# Side-chain swaps in a nanobody against a polymerase beta-like domain

The target is a DNA polymerase beta-like N-terminal domain-containing protein from Chloroflexota.

Target sequence: MSNEEISSIFRELADLLIQKKENWFKIRSYRKVADEIDKLPVDLSVLSNENRLREIPGVGDAIEKKIKEILTTGKLQLIERLKSEIEEELIEKPR

Starting nanobody, numbered sequentially rather than by an antibody scheme: QVQLQESGGGLVQAGGSLRLSCAASGRTDGISIMGWFRQAPGKEREFVAAIVRSLGITYDADSVKGRFAISRDNAKNTVYLQMNSLKPEDTAVYYCAADAYVRIGGYLQWHLYWGQGTQVTVSS

A model of the two together, with the target as the first chain:
Amino acid sequence: MSNEEISSIFRELADLLIQKKENWFKIRSYRKVADEIDKLPVDLSVLSNENRLREIPGVGDAIEKKIKEILTTGKLQLIERLKSEIEEELIEKPR
Amino acid sequence: QVQLQESGGGLVQAGGSLRLSCAASGRTDGISIMGWFRQAPGKEREFVAAIVRSLGITYDADSVKGRFAISRDNAKNTVYLQMNSLKPEDTAVYYCAADAYVRIGGYLQWHLYWGQGTQVTVSS
């Protein structure tokens, strides 16, 4: 999986969190990580295999876990959950 | 690349109201979220309210919920903070902020822009 594909997943996550009215700083943290992934000179899989994901600016415990999930499964289950929740809210007219 | 100009601050009695404005200029097409933070003397800057440009979704901090309302005028690239039922603890410098996806140094990236701040003082 390319770094660009992974950073795109984090930008999608940020957009979904906006729709869920999440904390602005949490949204910004995912956008920041996506920006930093795009700047990396090496593949994320290499950094993960070397236990060096935490060297990336903005990557703490929660984001490291999400990167590893994406690298091993090709997706992030949180995204599928958020999409389902948002779809349900639109059907019920959120007001 | 984005400039933010606040206005509408001032001195008001407790229980009163103020309306803050923040106008964005420059490369505004990349702005995703605009909002307000505040900082009282000796305290850390804290989130107040935000609005998503495209969707109109609003966020409020718990401390201002039900008293402050954020809104926007798309044609003017301006956001407003209506502040009602003001309390002395609302006294602070209020800063406009905008999160924008812009090109810096050859890379498209998210950047947080800040205004200069406007003073709000609520007297008891």

All structures and binding effects described here are computed predictions, not laboratory measurements.

## CDR contacts with target K39, I18 and K21

The nanobody's Y107, in CDR3, rests against target K39. What does Y107->D do?

The swap is predicted to be damaging, so the starting sequence remains the working design. D107 finds no lasting partner, and binder Q109 loses its hydrogen bond to K39, although the backbone of binder W110 gains one to target K32. A negative charge may be unwelcome here, perhaps because this loop also runs past the target's acidic D35.

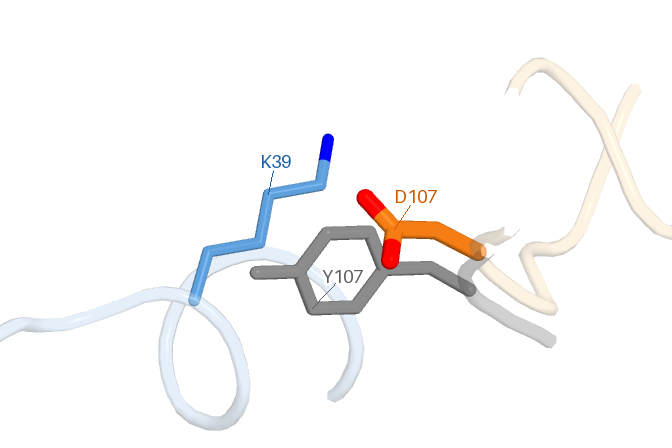
Y107->D beside target K39, with the old side chain gray, the new one orange and target residues blue. Each close-up shows one of several predicted models, with close polar atoms joined by dashes; only those that persist from model to model count as bonds in the text.

In CDR1, I33 lies against target I18 and W24. How does the smaller side chain of I33->V fare?

Severe damage is predicted, and the variant cannot be placed reliably on the target. Valine is just one carbon smaller, which suggests that this hydrophobic patch needs a side chain with enough reach.

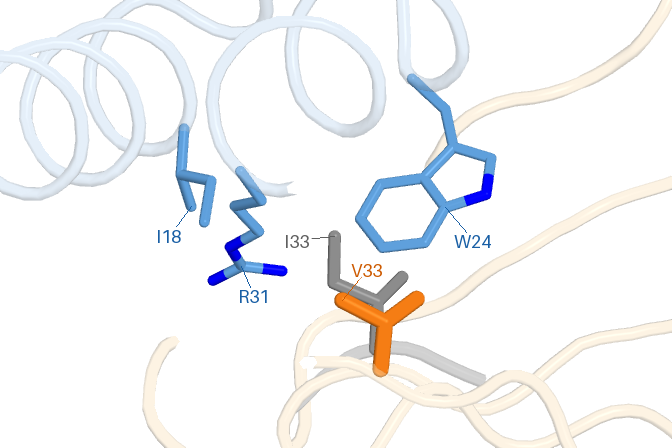
I33->V with target I18, W24 and R31.

CDR2 residue I57 touches target Q19 and K21. What follows from I57->T?

This variant is also predicted to be damaging. T57 keeps K21 but loses Q19, probably because threonine is too short to span the two.

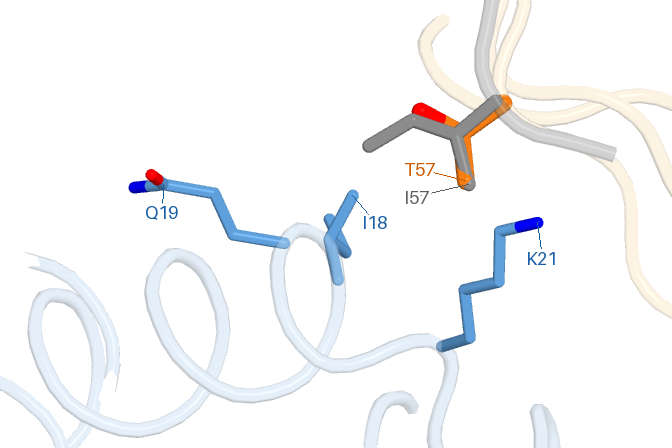
I57->T with target I18, Q19 and K21.

What if the same contacts with target Q19 and K21 are handed to a ring, through I57->H?

Histidine is predicted to be tolerated, with no real gain, and the working design keeps I57. H57 touches both target residues, so size seems to matter more here than a purely hydrocarbon side chain.

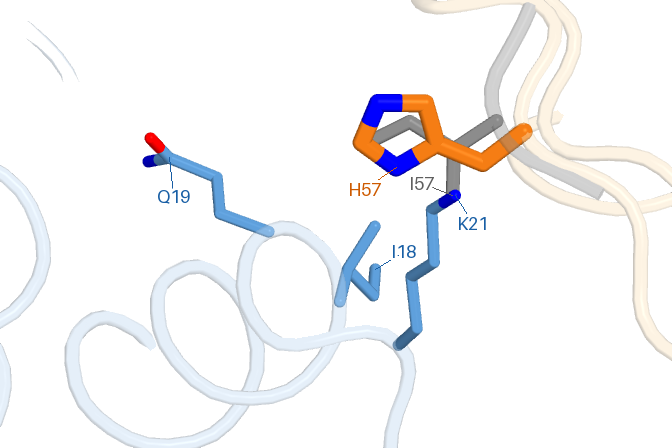
I57->H with target I18, Q19 and K21.

## Around target W24

A97, at the base of CDR3, sits against target W24. What is the effect of A97->L?

The prediction is that it is damaging. L97 still touches W24, but binder A50 loses that ring, binder I33 loses target I18, and binder D99 loses its salt bridge to target R31. The extra bulk probably pushes the surrounding contacts apart.

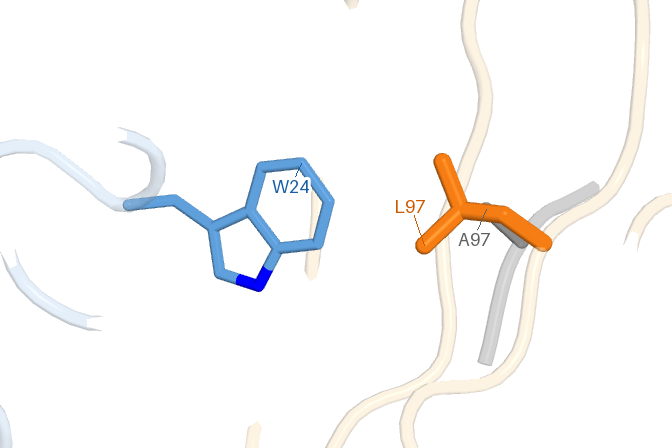
A97->L with target W24.

Back in CDR1, I33 contacts target I18 and W24. How does I33->M compare?

Methionine is predicted to be advantageous and enters the working design. M33 keeps both contacts, while binder D99 slips off W24. The contacts alone do not explain the gain, but a long, flexible side chain may fit the patch better, consistent with the result for the shorter valine.

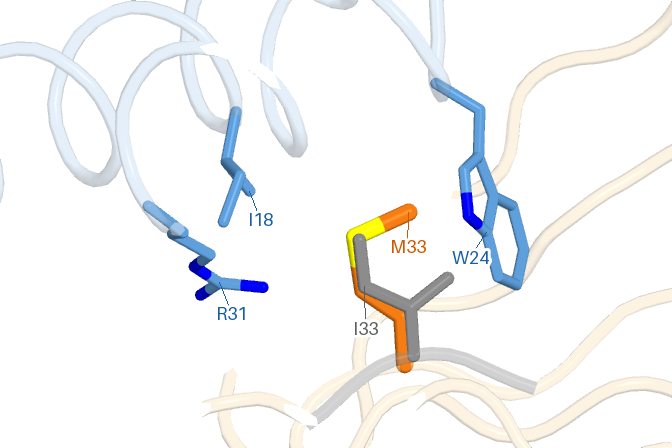
I33->M with target I18, W24 and R31.

## CDR3 along the target's W24 to K39 helix

Y107 still lies against target K39. What happens with Y107->N?

This swap is predicted to be advantageous, and the working design now carries M33 and N107. Asparagine has no steady partner itself, but contacts shift around it. Binder Y101 gains a hydrogen bond to target D35, binder Y59 gains one to the backbone of target E22, and D99 returns to W24. Meanwhile, the binder's M33 leaves I18, Q109 leaves D35, and D99 loses its salt bridge to R31.

The benefit is presumably indirect. Aspartate and asparagine are similar in size and both give up the K39 contact, so charge is the likeliest reason they fare differently.

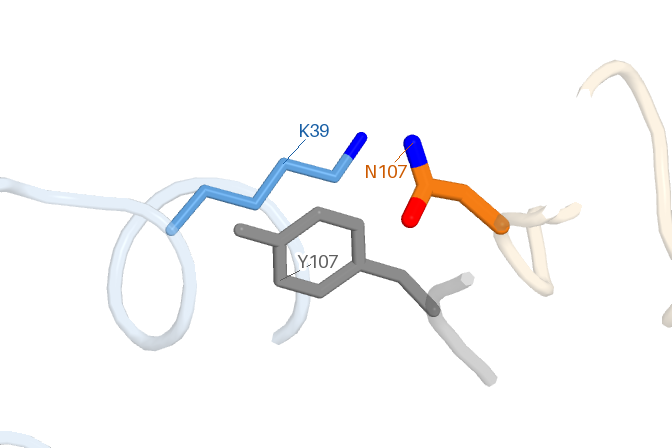
Y107->N with target K39.

L112 in CDR3 nestles against target W24, F25 and R28. What does L112->Y bring?

It is predicted to be severely damaging. Y112 keeps only R28, and hydrogen bonds from binder S32, Y59 and Y101 disappear. The binder gains contacts elsewhere (M33 with I18, Q109 with D35, and a hydrogen bond from D99 to W24), but these do not compensate. Tyrosine probably cannot fit where leucine meets the target's aromatic rings.

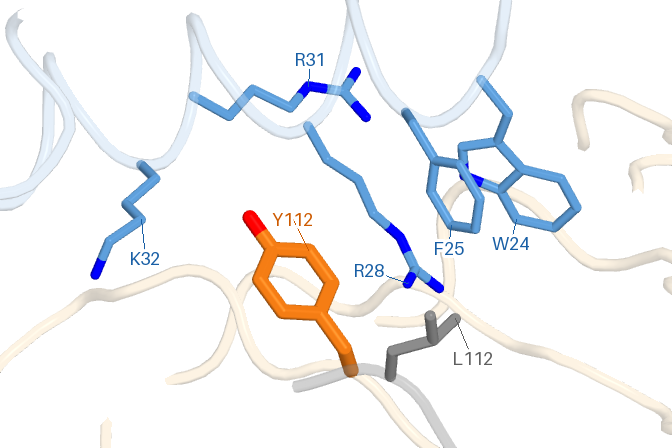
L112->Y with target W24, F25, R28, R31 and K32.

Nearby, binder L108 only grazes target D35. How much does L108->S matter?

The swap is predicted to be very damaging. S108 is just as peripheral, yet binder Y101 loses its hold on D35 and L112 loses target F25, while the W110 backbone gains a hydrogen bond to D35. Leucine may support the shape of CDR3, a role that its target contacts would not reveal.

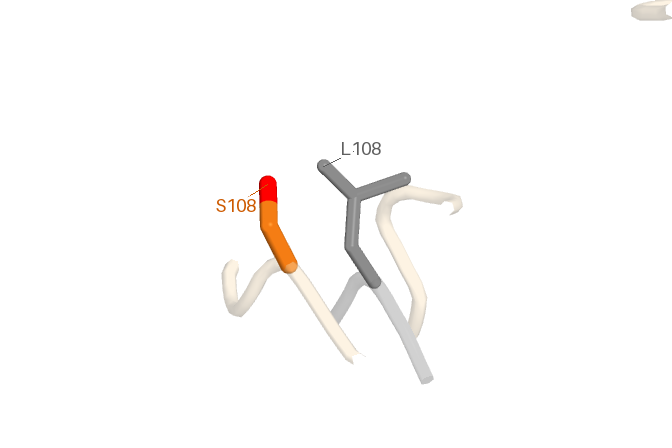
L108->S, with no target residue close enough to be drawn.

Binder D99 touches target W24 and R28 and forms a salt bridge with the latter. What comes of D99->Y?

The variant is predicted to be severely damaging, and no trustworthy binding arrangement emerges. Tyrosine removes the negative charge facing the arginine and adds a large ring beside W24. Either change could be responsible.

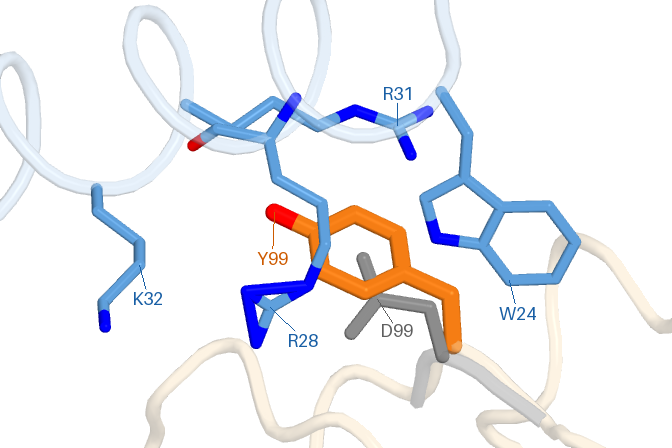
D99->Y laid onto the earlier design's pose, with target W24, R28, R31 and K32.

With L112 contacting target W24, F25 and R28, what does L112->V do?

Valine is predicted to be highly damaging, leaving the complex without a dependable model. It is hydrophobic but shorter, and it branches next to the backbone. Together with the tyrosine result, this suggests that the site needs leucine's particular shape.

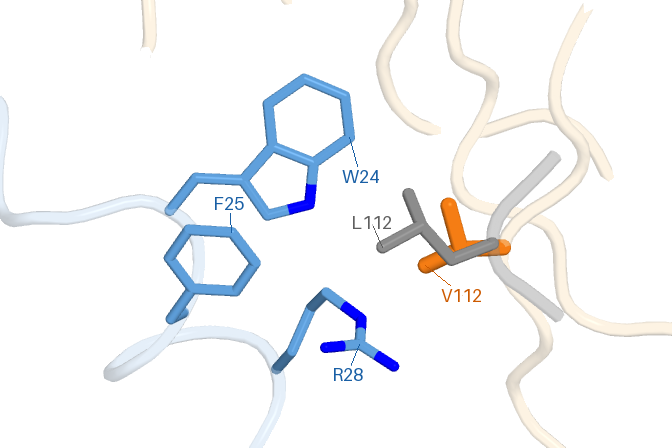
L112->V with target W24, F25 and R28.

## CDR1 and CDR2 near target R31 and K21

S32 in CDR1 forms a hydrogen bond with target R31. What changes with S32->T?

The added methyl group is predicted to be damaging. T32 only brushes R31, and binder Y59 loses its bond to the E22 backbone, though I57 picks up target Q19. The branch may keep the hydroxyl from pointing toward the arginine.

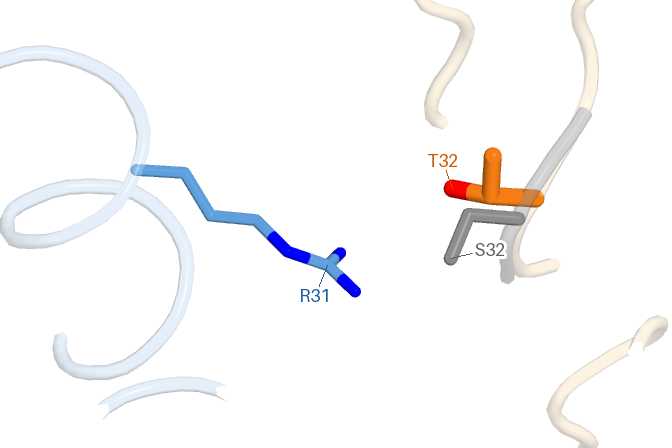
S32->T with target R31.

In CDR2, Y59 lies on target K21 and hydrogen-bonds to the backbone of target E22. How does Y59->W fare?

Tryptophan is predicted to be advantageous, and it joins M33 and N107 in the working design. W59 keeps both interactions, binder I57 gains Q19, and D99 loses W24. The broader ring plausibly covers more of the lysine's hydrocarbon stretch while still offering a hydrogen-bond donor.

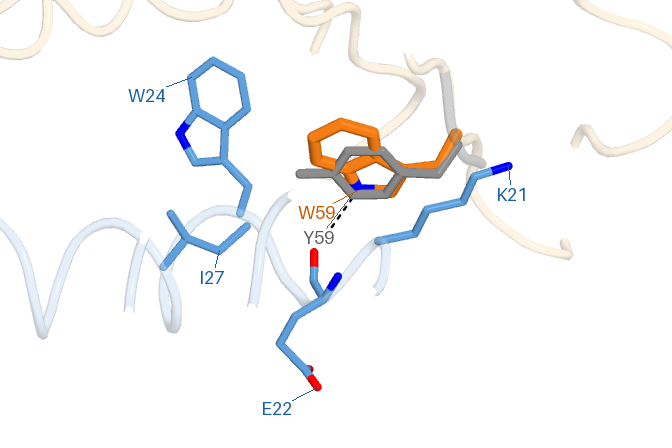
Y59->W with target K21, E22, W24 and I27.

## The target's W24 and R31 face

With W59 in place, binder L112 touches target W24 and R28. What does L112->Y do in this setting?

It is again predicted to be damaging, though less steeply. Y112 holds only R28, and binder S32 loses its bond to R31, even as D99 gains packing and a hydrogen bond with W24. The repeated loss of position 112's contact with W24 points to a poor fit for tyrosine.

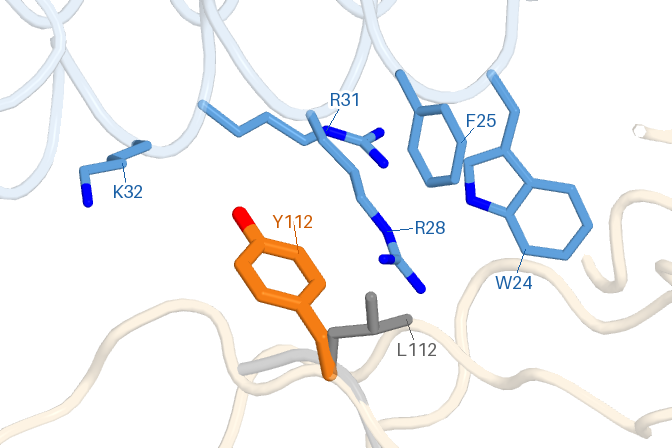
L112->Y in the W59 design, with target W24, F25, R28, R31 and K32.

Binder G35, at the end of CDR1, makes only glancing contact with target W24. What results from G35->D?

The swap is predicted to be severely damaging, with no convincing placement of the nanobody. Glycine probably leaves room for the tryptophan, whereas aspartate would put both bulk and charge into a hydrophobic pocket.

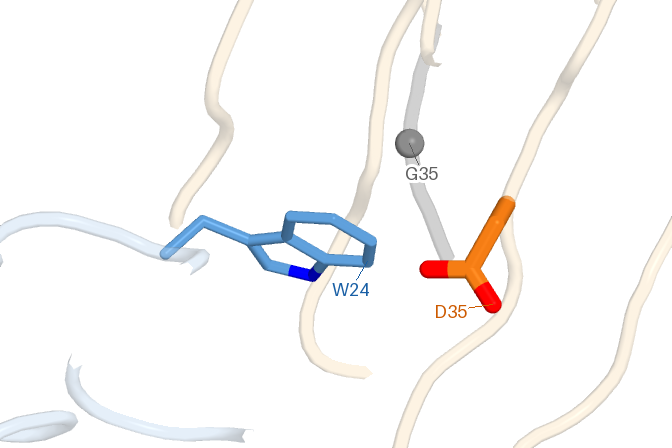
G35->D with target W24.

Binder S32 still hydrogen-bonds to target R31. What about S32->D?

Aspartate is predicted to be tolerated, leaving binding about level, so S32 stays. D32 forms a salt bridge with R31, binder M33 reaches target I27, and binder L55 and I57 reach I18. These additions bring no clear gain, perhaps because the salt bridge merely replaces an adequate polar contact.

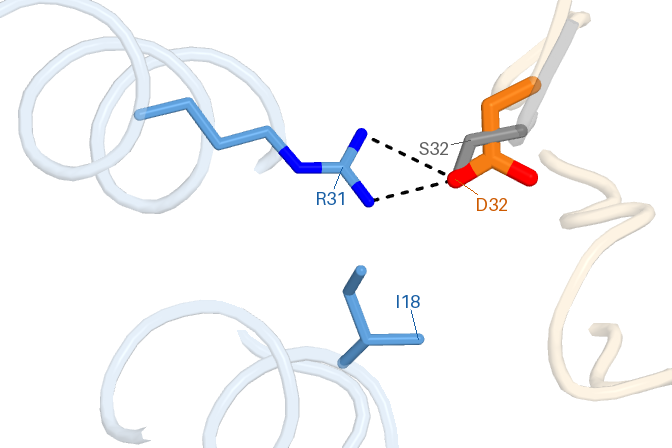
S32->D with target I18 and R31.

How does S32->P, at that same partner of target R31, turn out?

Proline is predicted to be strongly damaging. P32 scarcely meets R31, and binder I57 loses target K21. Proline's side chain cannot form a hydrogen bond, and its rigid ring may also distort CDR1.

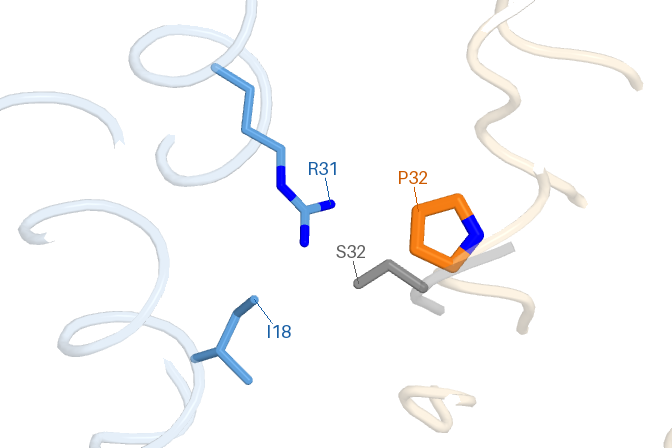
S32->P with target I18 and R31.

Binder L112 sits against target W24 and R28. What is the effect of L112->Q?

Glutamine is predicted to be severely damaging, and the variant has no reliable bound arrangement. It is roughly leucine's size, but its polar amide probably suits this aromatic surface poorly.

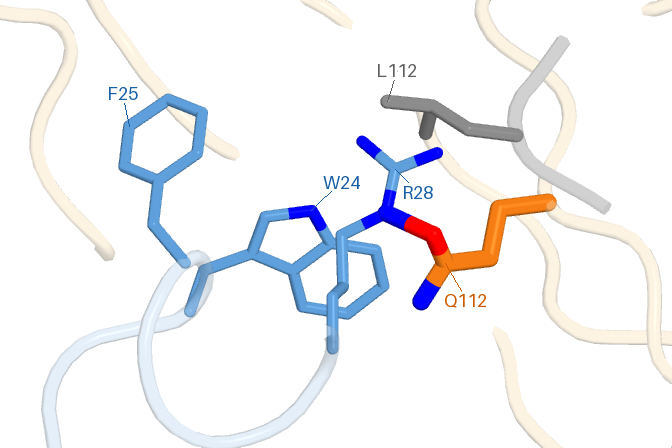
L112->Q with target W24, F25 and R28.

## What the predictions favor for this target

The best design carries I33->M, Y107->N and Y59->W. It is predicted to bind far better than the starting nanobody, and its interface is modelled with confidence.

Its sequence: QVQLQESGGGLVQAGGSLRLSCAASGRTDGISMMGWFRQAPGKEREFVAAIVRSLGITWDADSVKGRFAISRDNAKNTVYLQMNSLKPEDTAVYYCAADAYVRIGGNLQWHLYWGQGTQVTVSS

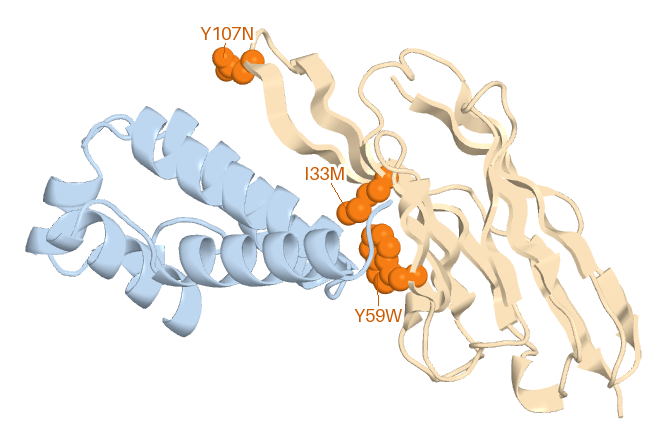
The whole final complex, with the target pale blue, the binder pale orange and the side chains that differ from the start as orange spheres.

The predictions favor a closely fitted hydrophobic pocket around target W24, lined by binder M33, F37, F47, A50, A97 and L112. Framework residues F37 and W114 also meet target F25. Position 33 does best with methionine's reach and position 112 with leucine, while 35 and 97 appear to need to stay small.

The target's R28 and R31 favor polar or acidic partners. Binder D99 forms salt bridges with both in the final model, and position 32 accepts serine or aspartate facing R31. Farther along the helix, binder Q109 hydrogen-bonds to target K39 and the W110 backbone to target D35. In that part of CDR3, the predictions prefer neutral asparagine at 107 and leucine at 108, although neither makes substantial contact with the target.

At the target's I18 to E22 stretch, binder V52 covers I18 and the T58 backbone bonds to K21. Position 57 favors a side chain large enough to span Q19 and K21, and position 59 a broad aromatic ring that can also bond to the E22 backbone.

The predictions argue against crowding the W24 pocket, shortening its hydrophobic lining, or putting polar groups into it at 35 or 112. They also disfavor giving up D99 for a bulky ring, threonine or proline at 32, threonine at 57, serine at 108, and a negative charge at 107.